# Mutations in a minibinder directed at YtxJ

An arginine on one of the target's helices stands out at this site, offering a positive charge at its tip and a hydrocarbon stem to pack against. The target is the bacillithiol system redox-active protein YtxJ from a Planctomycetota bacterium, or possibly one domain of it, and the binder is an 86-residue helical miniprotein. All structures and outcomes were computed, and none was measured in the laboratory.

Target sequence: MPRSRAAAKLRGMTTRRITTKHEYEASFQAPLFLLFKHSPTCPISARAFREYEIFAAAHADVPTAWVHVIDERPLARDASARTGVEHQSPQALLLAHGKAVWNASHDAISRTSLAAACGAQRS

Starting binder sequence: SIKRKILRFLDKIEDAVLDLMDEALENQGGGGSSYSSYSIYRRYYDYYRNGRDADDEEDLSPPIQALARLLVSISELYEIIERLFQ

Structure prediction before any mutation:
Amino acid sequence: MPRSRAAAKLRGMTTRRITTKHEYEASFQAPLFLLFKHSPTCPISARAFREYEIFAAAHADVPTAWVHVIDERPLARDASARTGVEHQSPQALLLAHGKAVWNASHDAISRTSLAAACGAQRS
Amino acid sequence: SIKRKILRFLDKIEDAVLDLMDEALENQGGGGSSYSSYSIYRRYYDYYRNGRDADDEEDLSPPIQALARLLVSISELYEIIERLFQ
């Protein structure tokens, strides 16, 4: 059995795609939420998304979801407007009570940087 | 870094092209079998990788076809930049 198939199944169970306004609004109402902006066909976004999935699988206690930057473009743009963080893709936004307290884009997104950012907020 | 600057410019260009595509799709009428920007981009990306031209695949207007090809080109630029500036 290929390990890539099993890994994909686990990733699907630990990260959720935001497709509705209600799901999106929940990320801003939480005390802590990691919002990831992803473009599935972009190689840079795909690499960063793999790092994000690995992080999420290892840190199930961190609420998180991702938004498709093309199909849910109005939501991705609203996140920039609400937080004041310039839109980039891929981009991770760490939200504390609806405010972006940390962000990273492109190759700055890694399981290590995500873990450090979340750890800093929980201390 | 220069890599980060280039990627930020590509993000802005991609966003502007998506704005133009959304507008062009809206003007096309949005009938029952209308396409989303992502579905069009993905289809052209797949055709590009397989070496085929998608110019006459669908009822897409020439401007939408051109924008889709541009999005594919931007995706290639992302890949090139990642390889050149590790």

In the starting model, binder helix 1 ran past that arginine, Arg73, and the target's Glu86 to Ser89 loop. Helix 2 met target Thr41 and Ile70, and helix 3 covered target Cys42, Pro43 and Ile44. Every mutation was made in the binder, and each variant was compared with the best design so far, called the working design.

## 1. D15E and Y45H

Binder Asp15 formed salt bridges with target Arg73 and Arg77, while Tyr45 only grazed target Thr41. All told, the variant was predicted to bind more weakly and was set aside. It had no reliable placement on the target, so the effects of the longer acid and the smaller ring could not be separated.

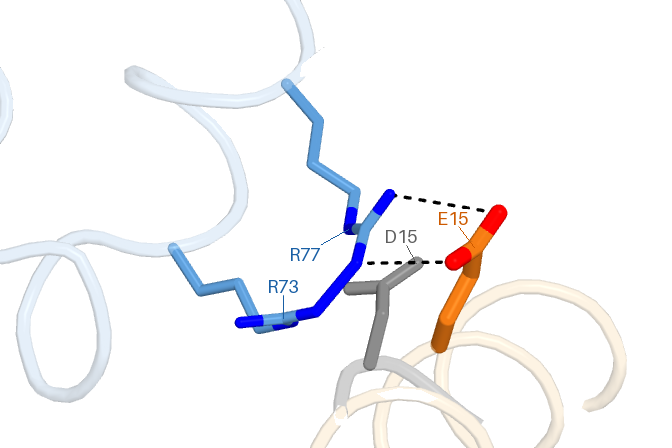
D15E beside Arg73 and Arg77, with the old side chain gray, the new one orange and target residues blue. The close-ups each come from a single predicted structure, whose polar contacts are dashed; the text goes by what most predictions agree on, which may be fewer bonds.

## 2. K12T, D15E and Y78W

Binder Lys12 paired with target Glu86, Asp15 with the two target arginines, and Tyr78 rested on target Cys42 and Ile44. These mutations seemed to leave predicted affinity lower. No dependable complex emerged. Threonine cannot form a salt bridge and suits a helix poorly, but any of the three changes could have contributed.

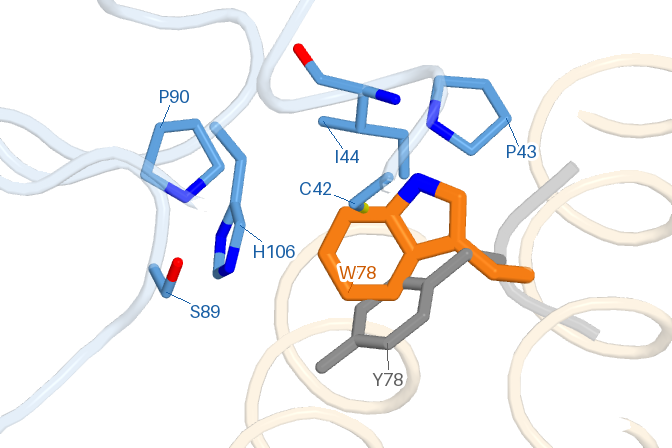
Y78W, overlaid on the earlier pose, near target Cys42, Pro43 and Ile44.

## 3. L18E

Binder Leu18 packed against target Ile70 and Arg73. The L18E variant was expected to bind worse, and its position on the target became uncertain. Although an acid might appear to suit the nearby arginine, this spot probably needed a nonpolar side chain against Ile70.

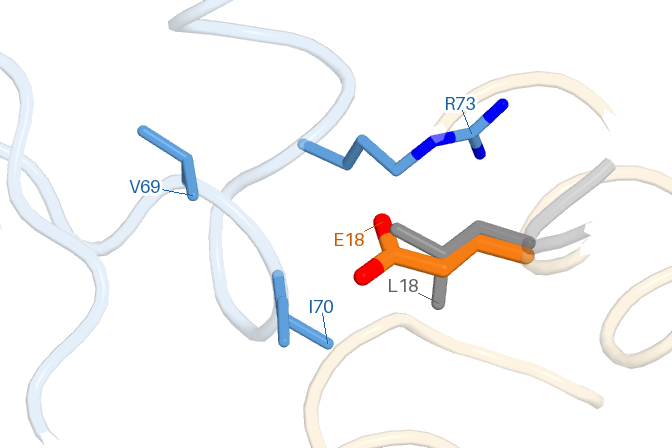
L18E, overlaid on the earlier pose, with target Val69, Ile70 and Arg73.

## 4. R8L, K12L and D19G

Binder Arg8 and Lys12 both formed salt bridges with target Glu86, as Asp19 did with target Arg73 and Arg77. Once the mutations were introduced, the modelled interaction weakened. No convincing binding mode remained, plausibly because helix 1 had lost charge pairing in both regions and gained a flexible glycine.

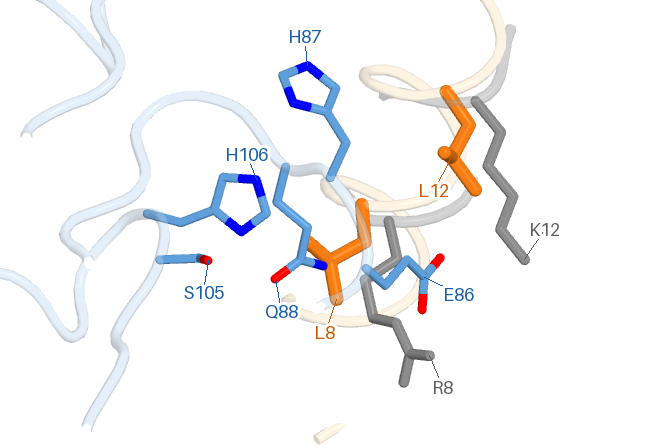
R8L and K12L, overlaid on the earlier pose, near target Glu86, His87 and Gln88.

## 5. Y78L, E79F and E82A

On binder helix 3, Tyr78 touched target Cys42 and Ile44, Glu79 touched target Pro43, and Glu82 lay on target Ile44 while pairing with Arg47. In the prediction, the variant looked like a worse binder than the working design. It could not be placed with confidence. Removing the acid opposite Arg47 may have mattered, as may the reshaped packing.

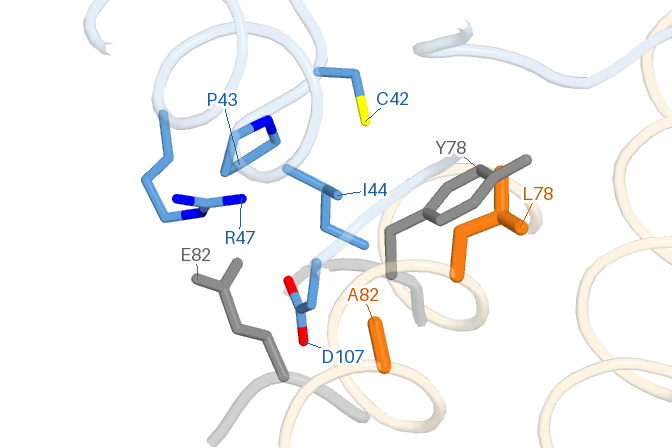
E82A and Y78L with target Cys42, Pro43, Ile44 and Arg47.

## 6. L18A

This mutation shortened binder Leu18, which lay against target Ile70 and Arg73. L18A was unfavorable for predicted binding and gave no trustworthy pose. Alanine adds no charge and suits helices, so the result suggested that the nonpolar bulk of leucine was itself needed.

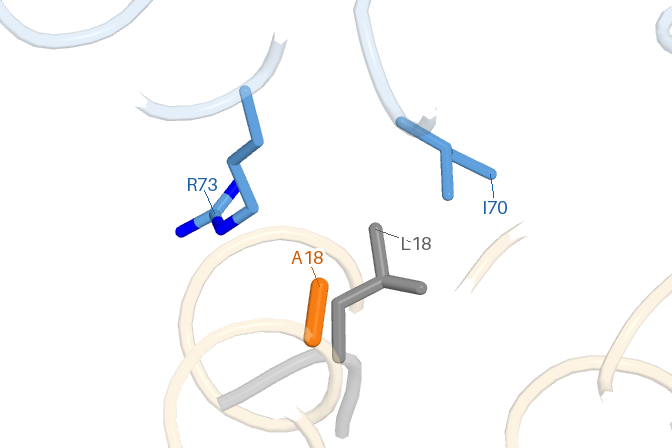
L18A with target Ile70 and Arg73.

## 7. E14Q, I40V and N50R

Binder Glu14, Ile40 and Asn50 had no consistent contact with the target. All told, the variant was predicted to bind more strongly, and it became the working design. The new residues made no lasting contact either, so the interface did not explain the gain.

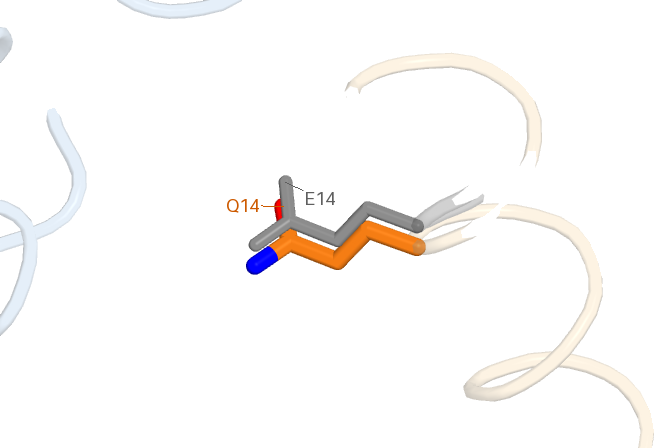
E14Q, with no target residue close enough to be drawn.

## 8. R8L, Y78R and E82D

Binder Arg8 contacted target Glu86 and Gln88, Tyr78 covered target Cys42 and Ile44, and Glu82 met target Ile44 and Arg47. The mutations appeared to leave computed affinity far lower. The complex was no longer well defined. An arginine on the nonpolar Cys42 and Ile44 patch was a plausible cause, though it was not tested alone.

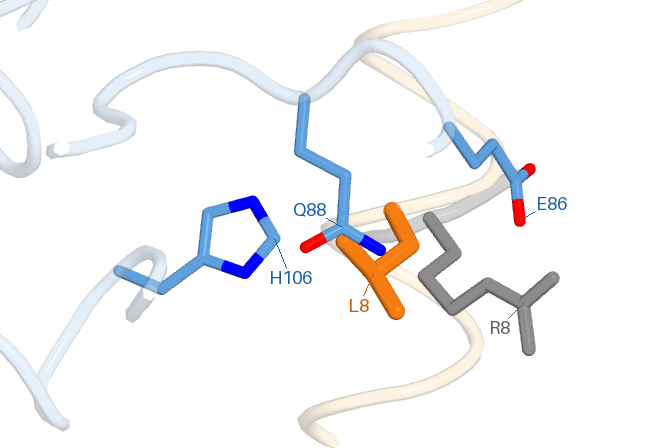
R8L, overlaid on the earlier pose, with target Glu86, Gln88 and His106.

## 9. K3E, Y38W and E82R

Binder Lys3 paired with target Asp107 and Glu82 with target Arg47, while Tyr38 packed on target Thr41, His68, Ile70 and Asp71. The variant was expected to bind much worse, and no reliable pose was found. Both charge reversals would put like charges face to face, and tryptophan may also have crowded its site.

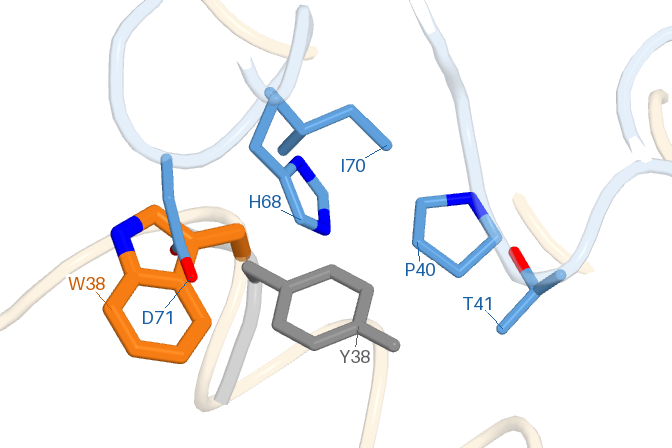
Y38W, overlaid on the earlier pose, among target Thr41, His68, Ile70 and Asp71.

## 10. R4E

Binder Arg4, early in helix 1, had no stable partner on the target. Once R4E was introduced, the modelled interaction strengthened, and the mutation was carried forward. Glu4 packed against target His106 and hydrogen-bonded to it. A carboxylate is a good acceptor for a histidine ring, which probably accounted for the gain.

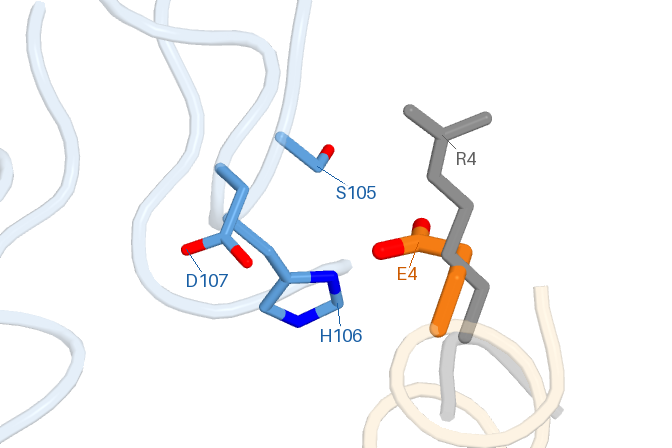
R4E with target Ser105, His106 and Asp107.

## 11. S34H, E76I and E82D

Binder Ser34 and Glu76 made no persistent target contact, whereas Glu82 touched target Ile44 and paired with Arg47. In the prediction, the variant looked like a better binder than the working design, which it replaced.

Asp82 kept both interactions despite lying near the like-charged target Asp107, and binder Tyr45 now packed on target Thr41. His34 and Ile76 did not engage the target. No single mutation could be credited, but the shorter acid was evidently tolerated, making it a less likely culprit in variant 8.

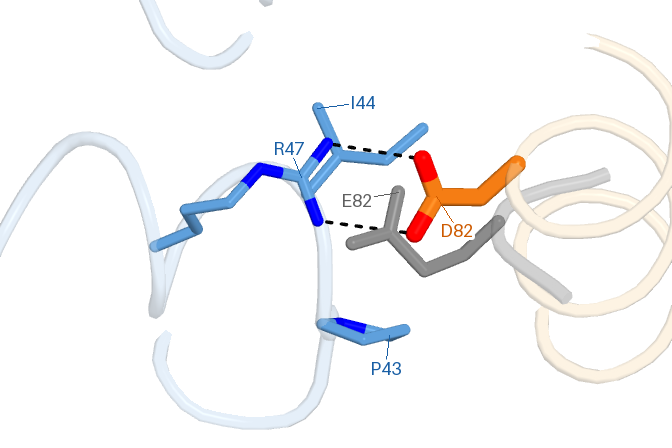
E82D with target Pro43, Ile44 and Arg47.

## 12. L7M, Y41H and E79L

Binder Leu7 packed on target Ile44 and His106, and Glu79 on target Pro43. Binder Tyr41 hydrogen-bonded to target Thr41 and lay against both it and Ile70. The combination was unfavorable for predicted binding and was dropped.

Met7 and Leu79 kept their neighbors, but His41 lost the hydrogen bond and only brushed the target. Binder Tyr45 also left target Thr41, although Tyr38 gained contact with it and Tyr78 with target Ile44. The shorter reach of histidine was the most visible candidate for the loss.

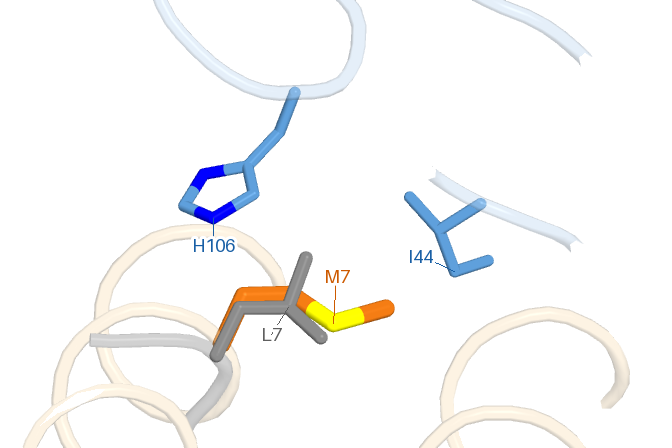
L7M with target Ile44 and His106.

## 13. D15Q

Binder Asp15 held salt bridges to target Arg73 and Arg77. All told, the D15Q variant was predicted to bind far more weakly, with no dependable placement on the target. Glutamine can hydrogen-bond but is neutral, so this lone mutation pointed to a need for negative charge beside the arginines.

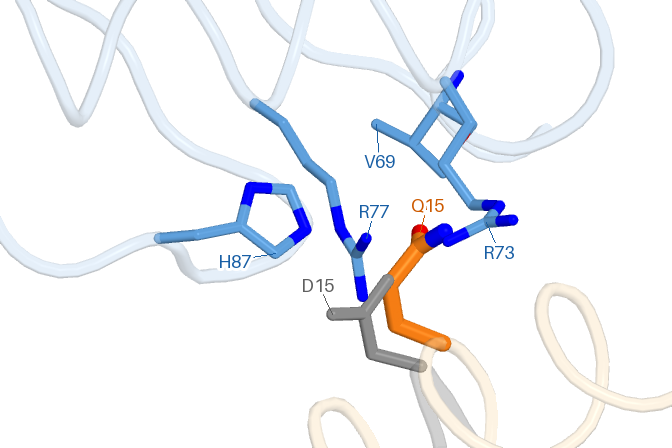
D15Q, overlaid on the earlier pose, with target Arg73, Arg77 and His87.

## 14. D11N, R42P and Y78W

Binder Asp11 packed on target Gln88 and hydrogen-bonded to His106 and the backbone of Ser89. Binder Arg42 touched target Thr41, and Tyr78 touched target Cys42. The mutations seemed to leave predicted affinity much lower.

Asn11 and Trp78 preserved the old contacts, while Pro42 lost its hold on the target. Binder Arg8 regained a salt bridge with target Glu86, but Leu18 parted from target Ile70, Tyr38 from target His68, and Tyr41 lost its hydrogen bond to target Thr41. Proline may have distorted helix 2, although the missing charge at position 11 could also have counted.

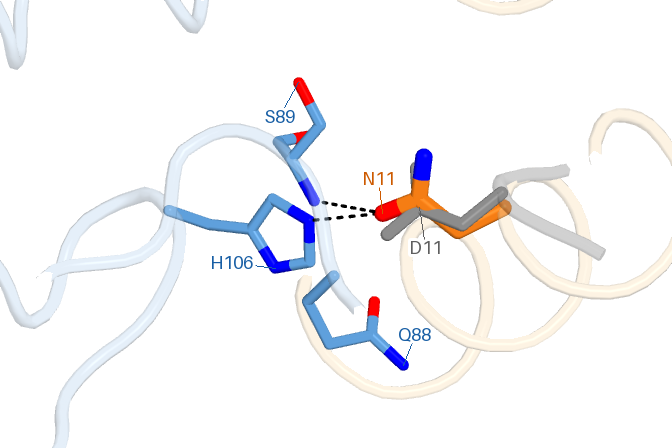
D11N with target Gln88, Ser89 and His106.

## 15. E4F

Binder Glu4 lay against target His106 and hydrogen-bonded to it. The E4F variant was expected to bind worse and was not kept. Phe4 only skimmed target Gln88 and His106, and a renewed salt bridge from binder Arg8 to target Glu86 did not compensate. As in variant 10, the position appeared to favor a hydrogen-bond acceptor over bulk.

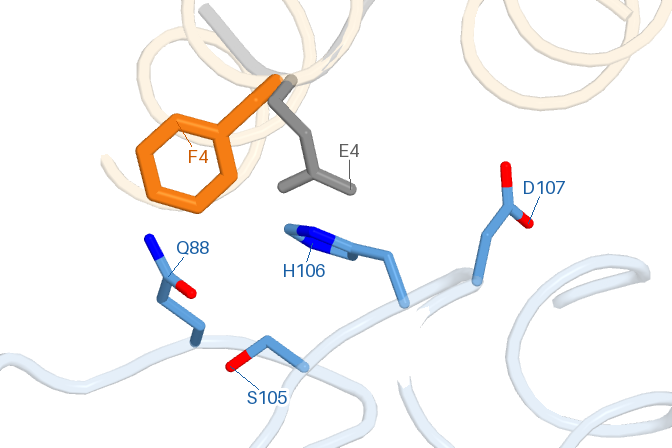
E4F with target Gln88, His106 and Asp107.

## 16. K12M, L18K and D22V

Binder Lys12 paired with target Glu86, Leu18 packed on target Ile70 and Arg73, and Asp22 paired with that same arginine. Once the mutations were introduced, the modelled interaction weakened sharply. No credible pose remained. Lysine at position 18 would bring positive charge toward Arg73, probably compounding the loss of the leucine and the salt bridges.

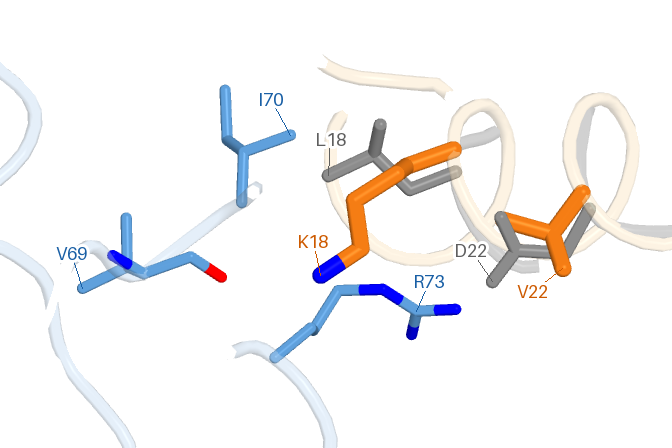
L18K and D22V, overlaid on the earlier pose, with target Val69, Ile70 and Arg73.

## 17. R8I, L18G and D19E

Binder Arg8 rested on target Gln88 and Leu18 on target Ile70 and Arg73, while Asp19 paired with target Arg73 and Arg77. In the prediction, the variant looked like a far worse binder than the working design. Its placement was unresolved. Glycine removed the packing that L18A had suggested was needed, though the other mutations may have added to the loss.

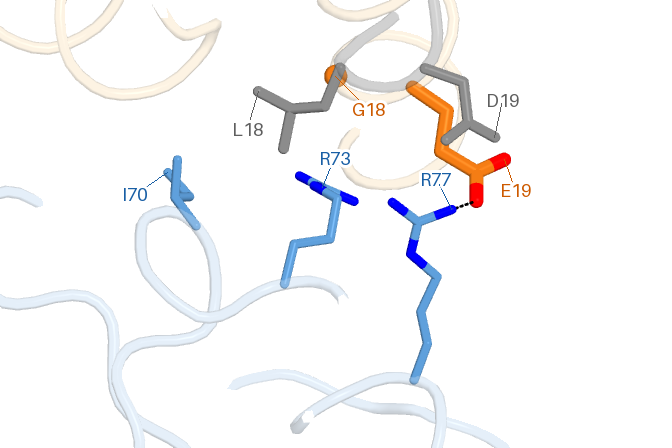
D19E and L18G with target Ile70, Arg73 and Arg77.

## 18. D15E and R42L

Binder Asp15 paired with target Arg73 and Arg77, and Arg42 packed on target Thr41. The two mutations together were favorable for predicted binding and were kept.

Glu15 retained the salt bridge to target Arg73 and gave up the one to Arg77, while adding a backbone hydrogen bond with Arg73 and packing on target His87. Leu42 made only slight contact with target Thr41. Neither mutation was tested alone. The losses in variants 1 and 2 may therefore have come from the mutations accompanying D15E, or from the earlier background.

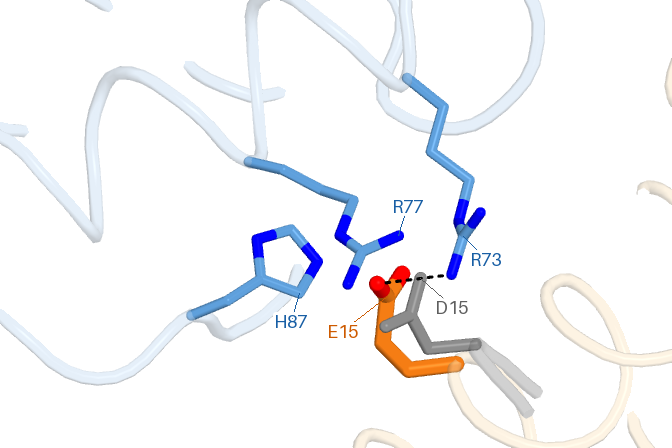
D15E with target Arg73, Arg77 and His87.

## The final design

Variant 18 was the best overall, with a confidently modelled interface and much stronger predicted binding than the starting design. It carried R4E, E14Q, D15E, S34H, I40V, R42L, N50R, E76I and E82D.

Final binder sequence: SIKEKILRFLDKIQEAVLDLMDEALENQGGGGSHYSSYSVYLRYYDYYRRGRDADDEEDLSPPIQALARLLVSISILYEIIDRLFQ

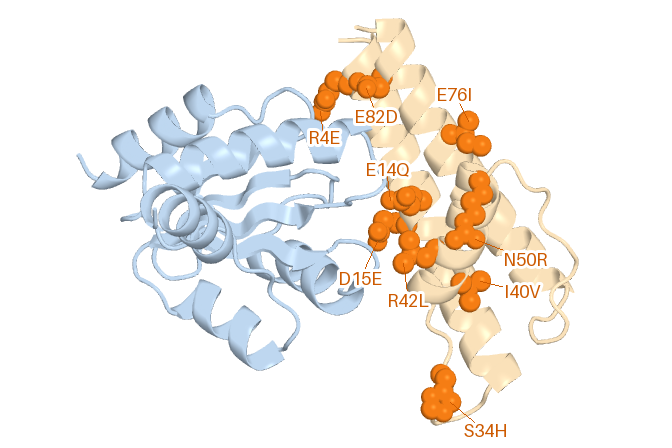
The final complex, with the target pale blue, the binder pale orange and side chains that differ from the start as orange spheres.

## What the predictions favor

The clearest preferences lay around target Arg73 and at target His106. The predictions favored an acid at binder position 15, leucine at 18 against target Ile70 and Arg73, and glutamate at 4 to hydrogen-bond with His106. Single mutations supported each of these.

Evidence elsewhere came from combined mutations and was less certain. It favored keeping binder acids at 19 and 22 by the target arginines, at 82 by target Arg47, and at 11 by target Ser89 and His106. It also favored lysines at 3 and 12, opposite target Asp107 and Glu86. Binder tyrosines at 38, 41 and 45 suited the target surface around Thr41, His68 and Ile70, while Leu7 and Tyr78 supplied packing on target Ile44 and Cys42, respectively.

The predictions argued against neutralizing position 15, shrinking or charging position 18, and replacing Glu4 with a nonpolar ring. More tentatively, they disfavored reversing paired charges, placing a charge on the Cys42 and Ile44 patch, and putting proline or glycine into the contacting helices.